Client: Which surface of the cyanobacterial phycobilisome degradation protein NblA does this nanobody cover?

The target sequence is: MLIREIVQQALKTRYLTREAEDQLRQLLRSKYDSQDLQAFMNLQNAVMEGQVQQESRPFLDNLLILRDDKLSCI

The starting nanobody is: EVQLVESGGGLVQPGGSLRLSCAASGFSFSRYDMSWVRQAPGKGLEWIGRIWSGGPPRYNPSLQSLVTISRDNSKNTLYLQMNSLRAEDTATYYCARGDGGSPLFYYWGQGTTVTVSS

The two are predicted to dock like this:
């Protein structure tokens, strides 16, 4: 399963499961291309903007740190 | 408290070079993978590359010929060397901490802005 396919599913459902997160971790340590990296960065942005919720971090609402320098939810 | 502070940005002419630095504090720098990411005005995030805590850097294949990532663990500093800069390399450049437990980046610097203009 490709990184881009995992990302597409997470964006569609607005939810990143622990299983998907584990798959991404393993795939990012192996072979990937620029399209997969861009897909992963799209997911990263969606999580930071609160558009995708992580099963592994349910208490982090709207983690927005890129445009305002540092924004800590902790 | 984890802090990442980028520096070294500025105005540069096309064809020029810049070296960006990221000063890290508040964590065991040598144990973490580090990444560089950029965002051009009005565009999405673009991963430039990463450097493993104990291994060689890996790069976005589309940028590999233009960039070199290094780190100095004794100074808790991550570096990005950029060469042959073009107008499209105008962006805010961020360092981000990788994590062996999660593929996502949760700690980012404020960014340093690079403008490539004739």
């Amino acid at each position: 399963m490709l990184i881009r396919e995992i990302v597409q599913q997470a964006l569609k459902t607005r939810y990143l499961t622990r299983e998907a997160e584990d798959q991404l971790r393993q795939l990012l340590r192996s072979k990937y291309d620029s399209q997969d990296l861009q897909a992963f960065m799209n997911l990263q942005n969606a999580v930071m903007e609160g558009q995708v919720q992580q099963e592994s971090r349910p208490f982090l609402d709207n983690l927005l740190i890129l445009r305002d320098d540092k924004l800590s939810c902790i | 408290e984890v802090q990442l502070v980028e520096s070294g940005g500025g105005l540069v002419q096309p064809g020029g070079s810049l070296r960006l630095s990221c000063a890290a504090s508040g964590f065991s720098f040598s144990r973490y993978d580090m990444s560089w990411v950029r965002q051009a005005p009005g565009k999405g995030l673009e991963w430039i590359g990463r450097i493993w805590s104990g291994g060689p850097p890996r790069y976005n294949p589309s940028l590999q010929s233009l960039v070199t990532i290094s780190r100095d663990n004794s100074k808790n500093t991550l570096y990005l060397q950029m060469n042959s800069l073009r107008a499209e390399d105008t962006a805010t450049y961020y360092c981000a901490r990788g994590d062996g437990g999660s593929p996502l980046f949760y700690y980012w610097g404020q960014g340093t802005t690079v403008t490539v203009s004739s």

Consultant: It covers a mostly helical face, where target L24, L28, L37, F40, M41, V47 and M48 form a hydrophobic patch among polar residues such as E21, R25, Q44 and Q54. Binder framework residues V37, L45, W47 and W108 cover part of it, CDR3 covers more, and CDR2 meets the edge near target R29. Numbering is sequential along each chain and follows no antibody scheme. All structures and outcomes here are computed predictions, not assay measurements.

Client: How does R58L/P103N/F105M compare with the starting parent?

Consultant: It is a poorer predicted binder. In the parent's CDR3, P103 rests against target E21, L24, R25 and F40, and the F105 backbone hydrogen-bonds to target Q44, while R58 in CDR2 only grazes the surface. The variant has no reliable pose. Polar asparagine may suit the proline's site badly, but the mutations cannot be separated.

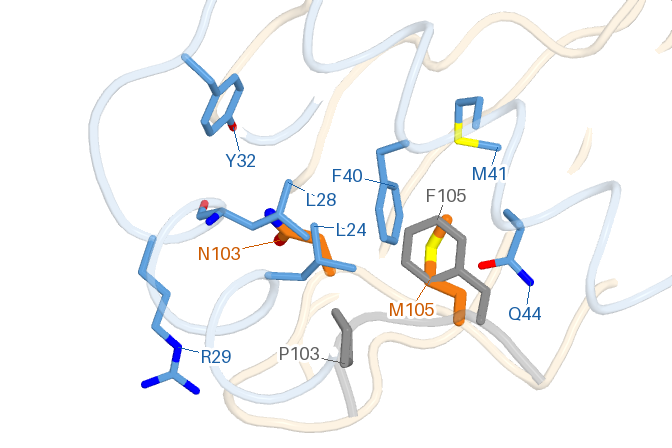
P103N/F105M laid onto the parent's pose, with old side chains gray, new ones orange and target residues, including F40 and Q44, blue. Each close-up shows one of several predicted models, with close polar atoms joined by dashes; some don't hold up in repeat predictions, and the text doesn't count them.

Client: What about G101D in CDR3?

Consultant: Predicted affinity is far higher, and this becomes the parent. The backbone hydrogen bond to target R25 persists, and the added negative charge plausibly complements that arginine. Elsewhere, binder D33 gains a salt bridge to target R29, and binder S62 a backbone hydrogen bond to target S34.

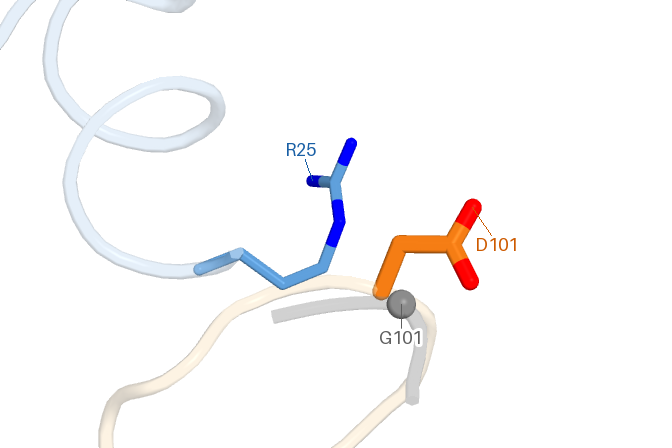
G101D beside target R25.

Client: And R58E/S102H/Y106M?

Consultant: That variant is predicted to bind far more weakly. It replaces three hydrogen-bonding residues: binder R58 bonds to the backbone of target R29, S102 to target E21, and Y106 to target Q54. Losing those bonds could explain it, though the new contacts are uncertain.

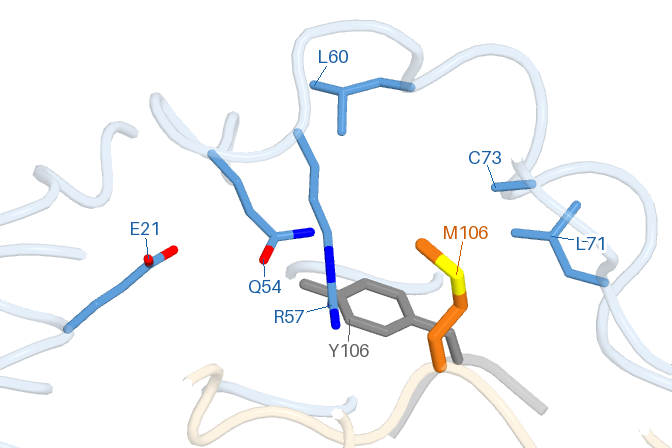
Y106M with target Q54 and R57.

Client: What does R58Y/L104S/F105N do?

Consultant: It is predicted to impair binding severely. Binder L104 normally nestles among target F40, Q44, V47 and Q54, with F105 against target M41 and Q44. No dependable pose emerges, but two small polar replacements probably give up much of that packing.

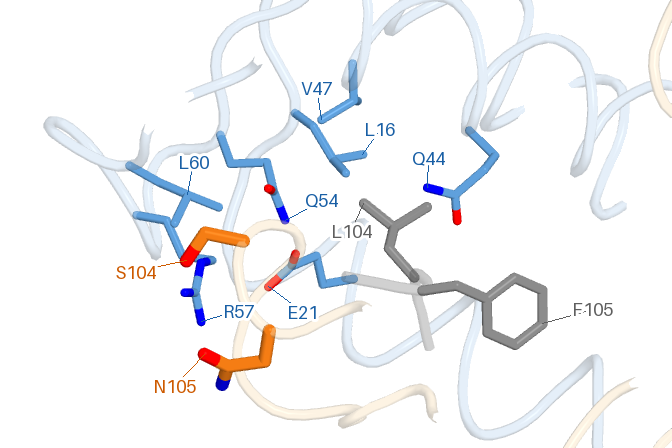
L104S/F105N laid onto the parent's pose, near target Q44, V47 and Q54.

Client: How does P103F fare alone?

Consultant: It is a much poorer predicted binder. The compact proline fits against target E21, R25 and F40, whereas the phenylalanine variant cannot be placed with confidence. Both extra bulk and the loss of proline's backbone restraint may matter.

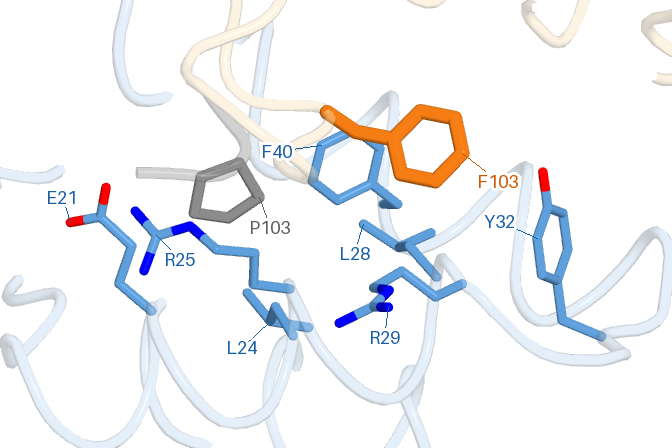
P103F among target E21, R25 and F40.

Client: And P103L?

Consultant: Predicted affinity is again far lower, with no trustworthy pose. Leucine is nonpolar and more flexible than an aromatic ring, so hydrophobicity alone seems unable to replace proline's fit beside target F40.

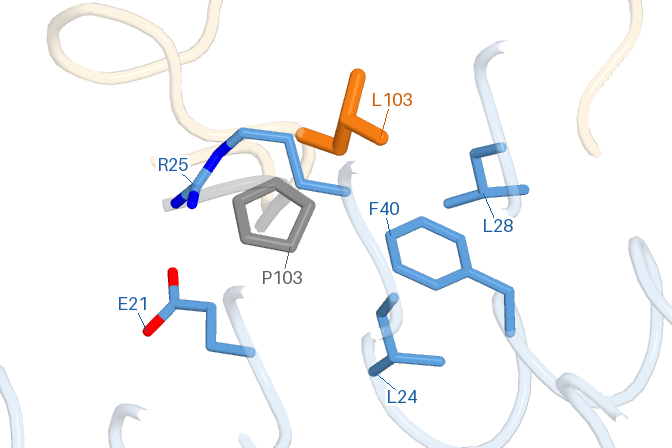
P103L with target L24, R25 and F40.

Client: What happens with D101Y?

Consultant: It is predicted to bind more weakly. Tyrosine keeps the backbone bond to target R25, and binder W47 gains contact with target F40. Since the bond survives, the aspartate's advantage probably lies in its charge.

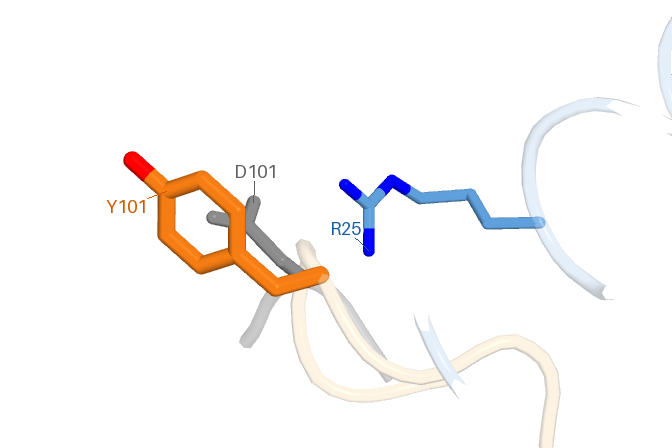
D101Y beside target R25.

Client: What about P56S in CDR2?

Consultant: This mutation is predicted to improve binding, and it is carried forward. Neither residue touches the target consistently, and the salt bridge from binder D33 to target R29 disappears, so the contacts do not explain the gain.

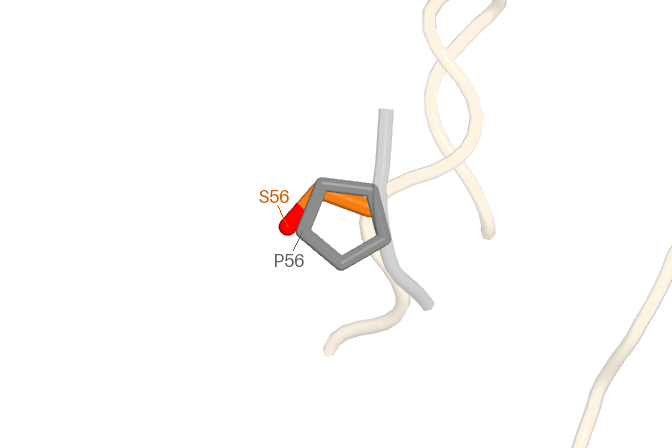
P56S, with no target residue close enough to draw.

Client: How does P103I/L104R/Y106Q compare with that parent?

Consultant: Its predicted affinity is far lower. Parent P103 and L104 both lean on target F40, while Y106 bonds to target Q54 and lies against target R57 and L64. The variant's pose is unresolved, but arginine would bring charge into a partly hydrophobic site, one possible cost among three.

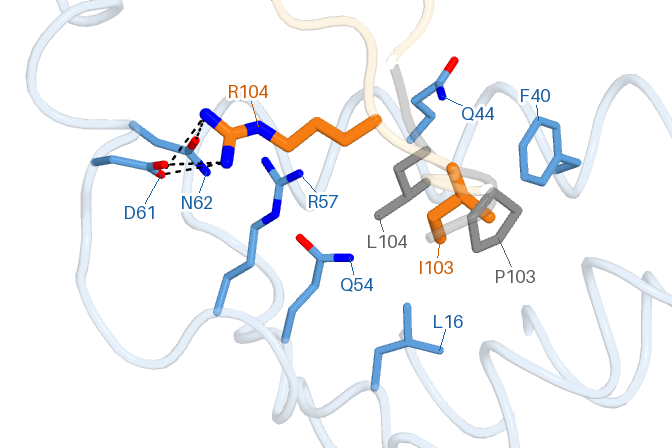
P103I/L104R near target F40, Q44 and Q54.

Client: And S102G in CDR3?

Consultant: It is predicted to bind much more weakly. Glycine lacks the hydroxyl that serine offers target E21 and may also loosen the loop. No reliable pose is available to distinguish those explanations.

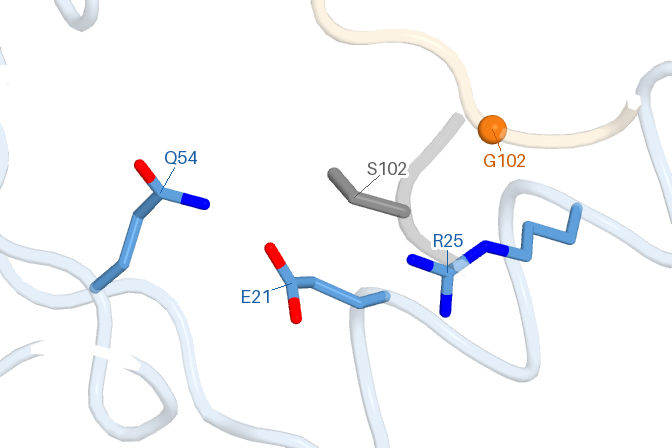
S102G with target E21, R25 and Q54.

Client: What comes of P57T/S102F/F105L?

Consultant: The result is a poorer predicted binder. Binder F102 trades the hydrogen bond for packing against target L16, E21, L24, R25 and F40. The pose shifts: binder P103 leaves target E21 and R25, while R58 gains bonds to the backbone of target L28 and S30. Binder L105 keeps only the backbone bond to target Q44, and position 57 still makes no lasting contact. The new ring may be displacing the proline.

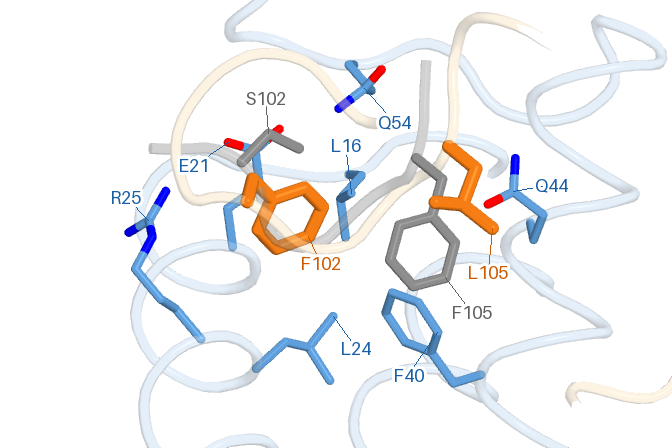
S102F/F105L with target E21, F40 and Q44.

Client: How about P103V?

Consultant: It is predicted to impair binding greatly. Yet valine retains proline's contacts, adds target L24 and makes a backbone hydrogen bond to target E21. Those contacts do not account for the loss. As phenylalanine and leucine also fare badly, proline's control of loop shape is a reasonable inference.

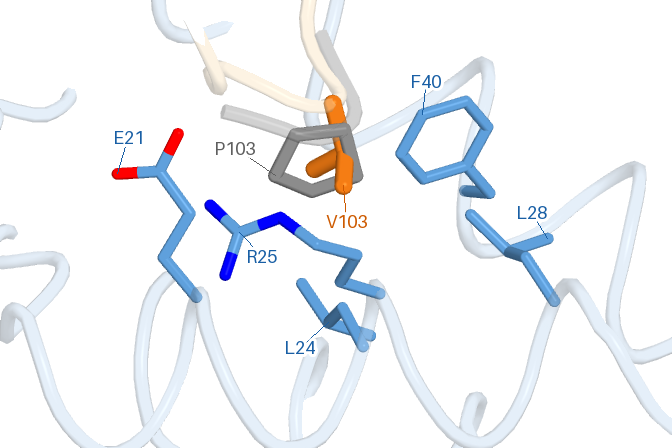
P103V among target E21, L24, R25 and F40.

Client: What does R58K change?

Consultant: Predicted affinity is essentially unchanged, so the parent stays. Lysine keeps the bond to the backbone of target R29, adds one to target S30 and touches target Y32. Binder N60 and S62 lose their bonds to target S34, perhaps cancelling the benefit.

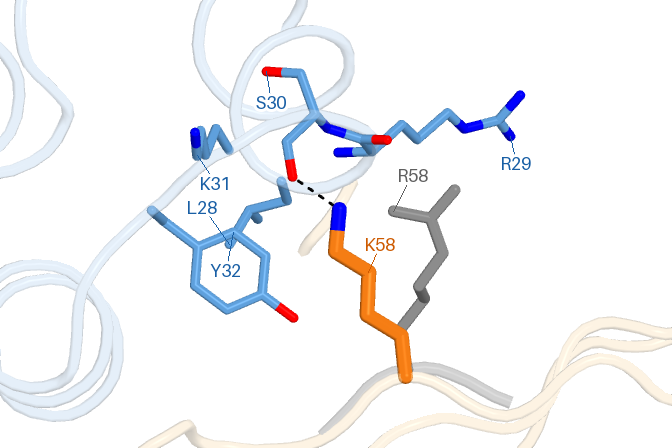
R58K beside target R29, S30 and Y32.

Client: And Y107F, at the end of CDR3?

Consultant: This variant is predicted to bind more weakly. Tyrosine only brushes target I74, while phenylalanine settles against target L64, and binder P61 loses contact with target D33. None of this clearly explains why the hydroxyl matters.

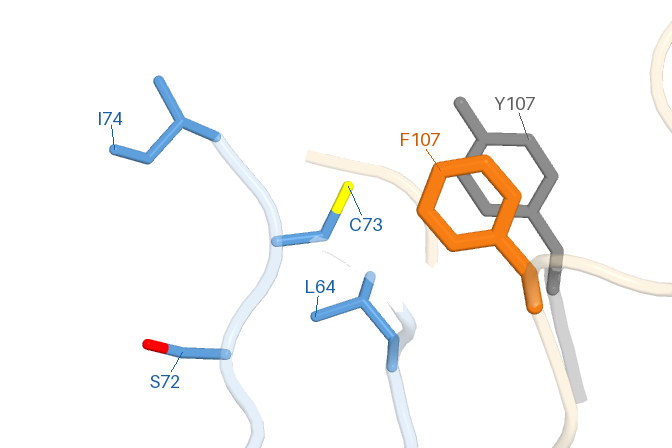
Y107F near target L64 and I74.

Client: Where does R50D/S102H/Y106F rank?

Consultant: It is a far poorer predicted binder. Parent R50, in CDR2, hydrogen-bonds to the backbone of target L28, which a negatively charged aspartate is ill suited to do. The other mutations remove hydroxyls facing target E21 and Q54. With the pose uncertain, any of them could contribute.

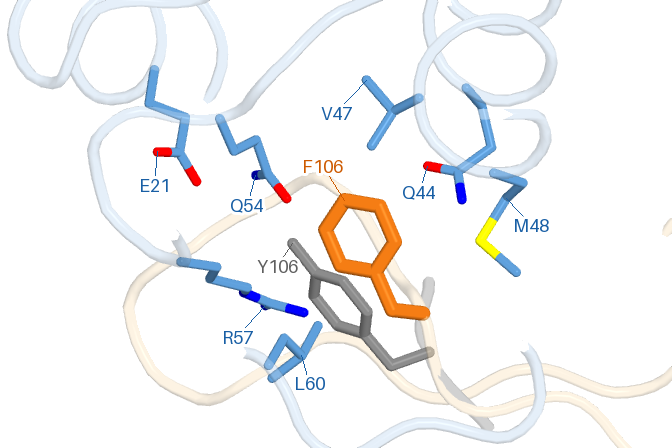
Y106F with target Q54 and R57.

Client: What about L104H alone?

Consultant: Predicted affinity is much lower, and the variant has no well-defined placement. Histidine is flat and polar, so it probably cannot reproduce leucine's fit against target F40 and V47.

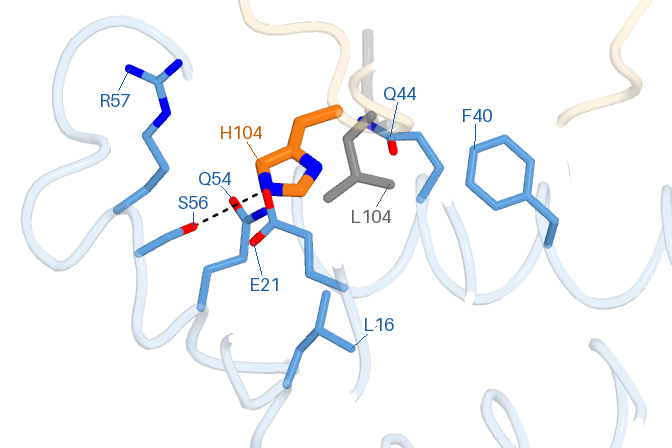
L104H near target F40, Q44 and Q54.

Client: And S102Y?

Consultant: It is predicted to bind far more weakly, with no dependable pose. Tyrosine has a hydroxyl, but holds it much farther from the backbone. Alongside the glycine result, this suggests that target E21 needs a short hydrogen-bond donor here.

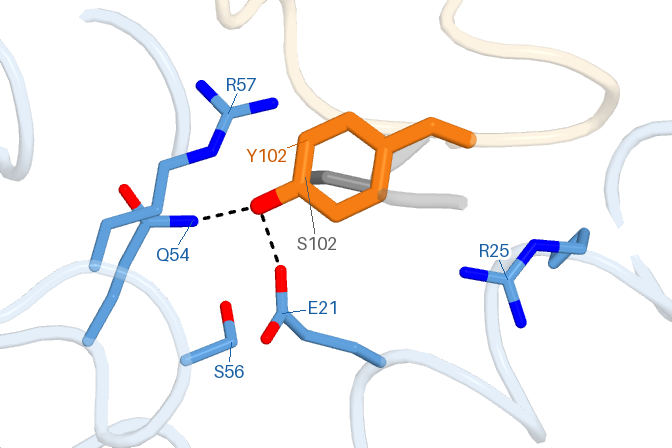
S102Y with target E21, R25 and Q54.

Client: How does S28T/P57T/F105L fare?

Consultant: It is predicted to bind far more tightly and becomes the parent. Binder positions 28 in CDR1 and 57 in CDR2 make no lasting contact before or after. Binder L105 keeps the backbone bond and packing with target Q44 but gives up target M41. Elsewhere in the binder, R58 gains packing with target R29, Y59 a backbone bond to target Y32, and P103 contact with target L24, while W108 leaves target L71.

The binder may seat better overall, though no single mutation can take the credit. P57T/F105L also appears in the poorer variant containing S102F, which casts suspicion on S102F there, although S28T differs too.

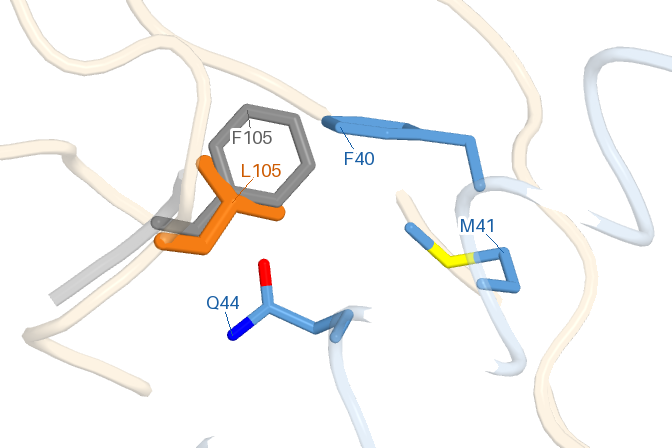
F105L beside target F40, M41 and Q44.

Client: Which design ranks highest overall?

Consultant: The one carrying S28T/P56S/P57T/G101D/F105L. It is a far better predicted binder than the start, with a confidently modelled interface.

Its sequence is: EVQLVESGGGLVQPGGSLRLSCAASGFTFSRYDMSWVRQAPGKGLEWIGRIWSGGSTRYNPSLQSLVTISRDNSKNTLYLQMNSLRAEDTATYYCARGDGDSPLLYYWGQGTTVTVSS

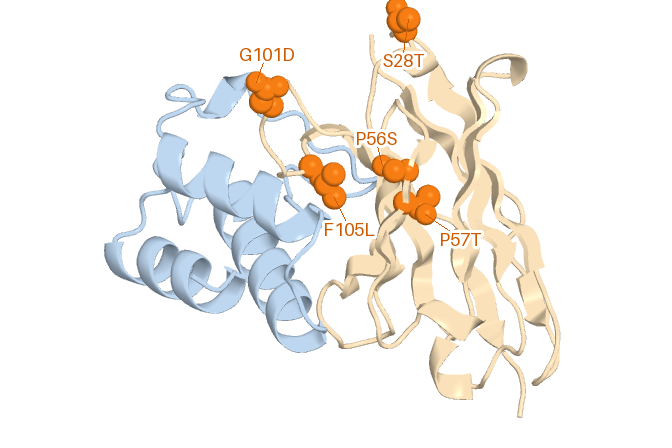
The final complex, with the target pale blue, the binder pale orange and side chains that differ from the start as orange spheres.

Client: So what does this target want from a binder?

Consultant: The predictions favor a precisely shaped CDR3: a short serine at 102 for target E21, proline at 103 against target L24 and F40, and leucine at 104 against target F40 and V47. Aspartate is preferred at 101, possibly for its charge, although its bond to target R25 is not among the final contacts. Position 105 holds target Q44 through its backbone and accepts leucine. Tyrosine at 106 bonds to target Q54, though it is never mutated alone, and tyrosine is favored over phenylalanine at 107.

Around that loop, binder V37, L45, W47 and W108, which are never varied, cover the patch around target M41 and M48. Either arginine or lysine serves at binder 58, and serine is favored over proline at 56. The predictions argue against glycine or aromatic rings at 102, replacing proline at 103, and polar or charged side chains at 104.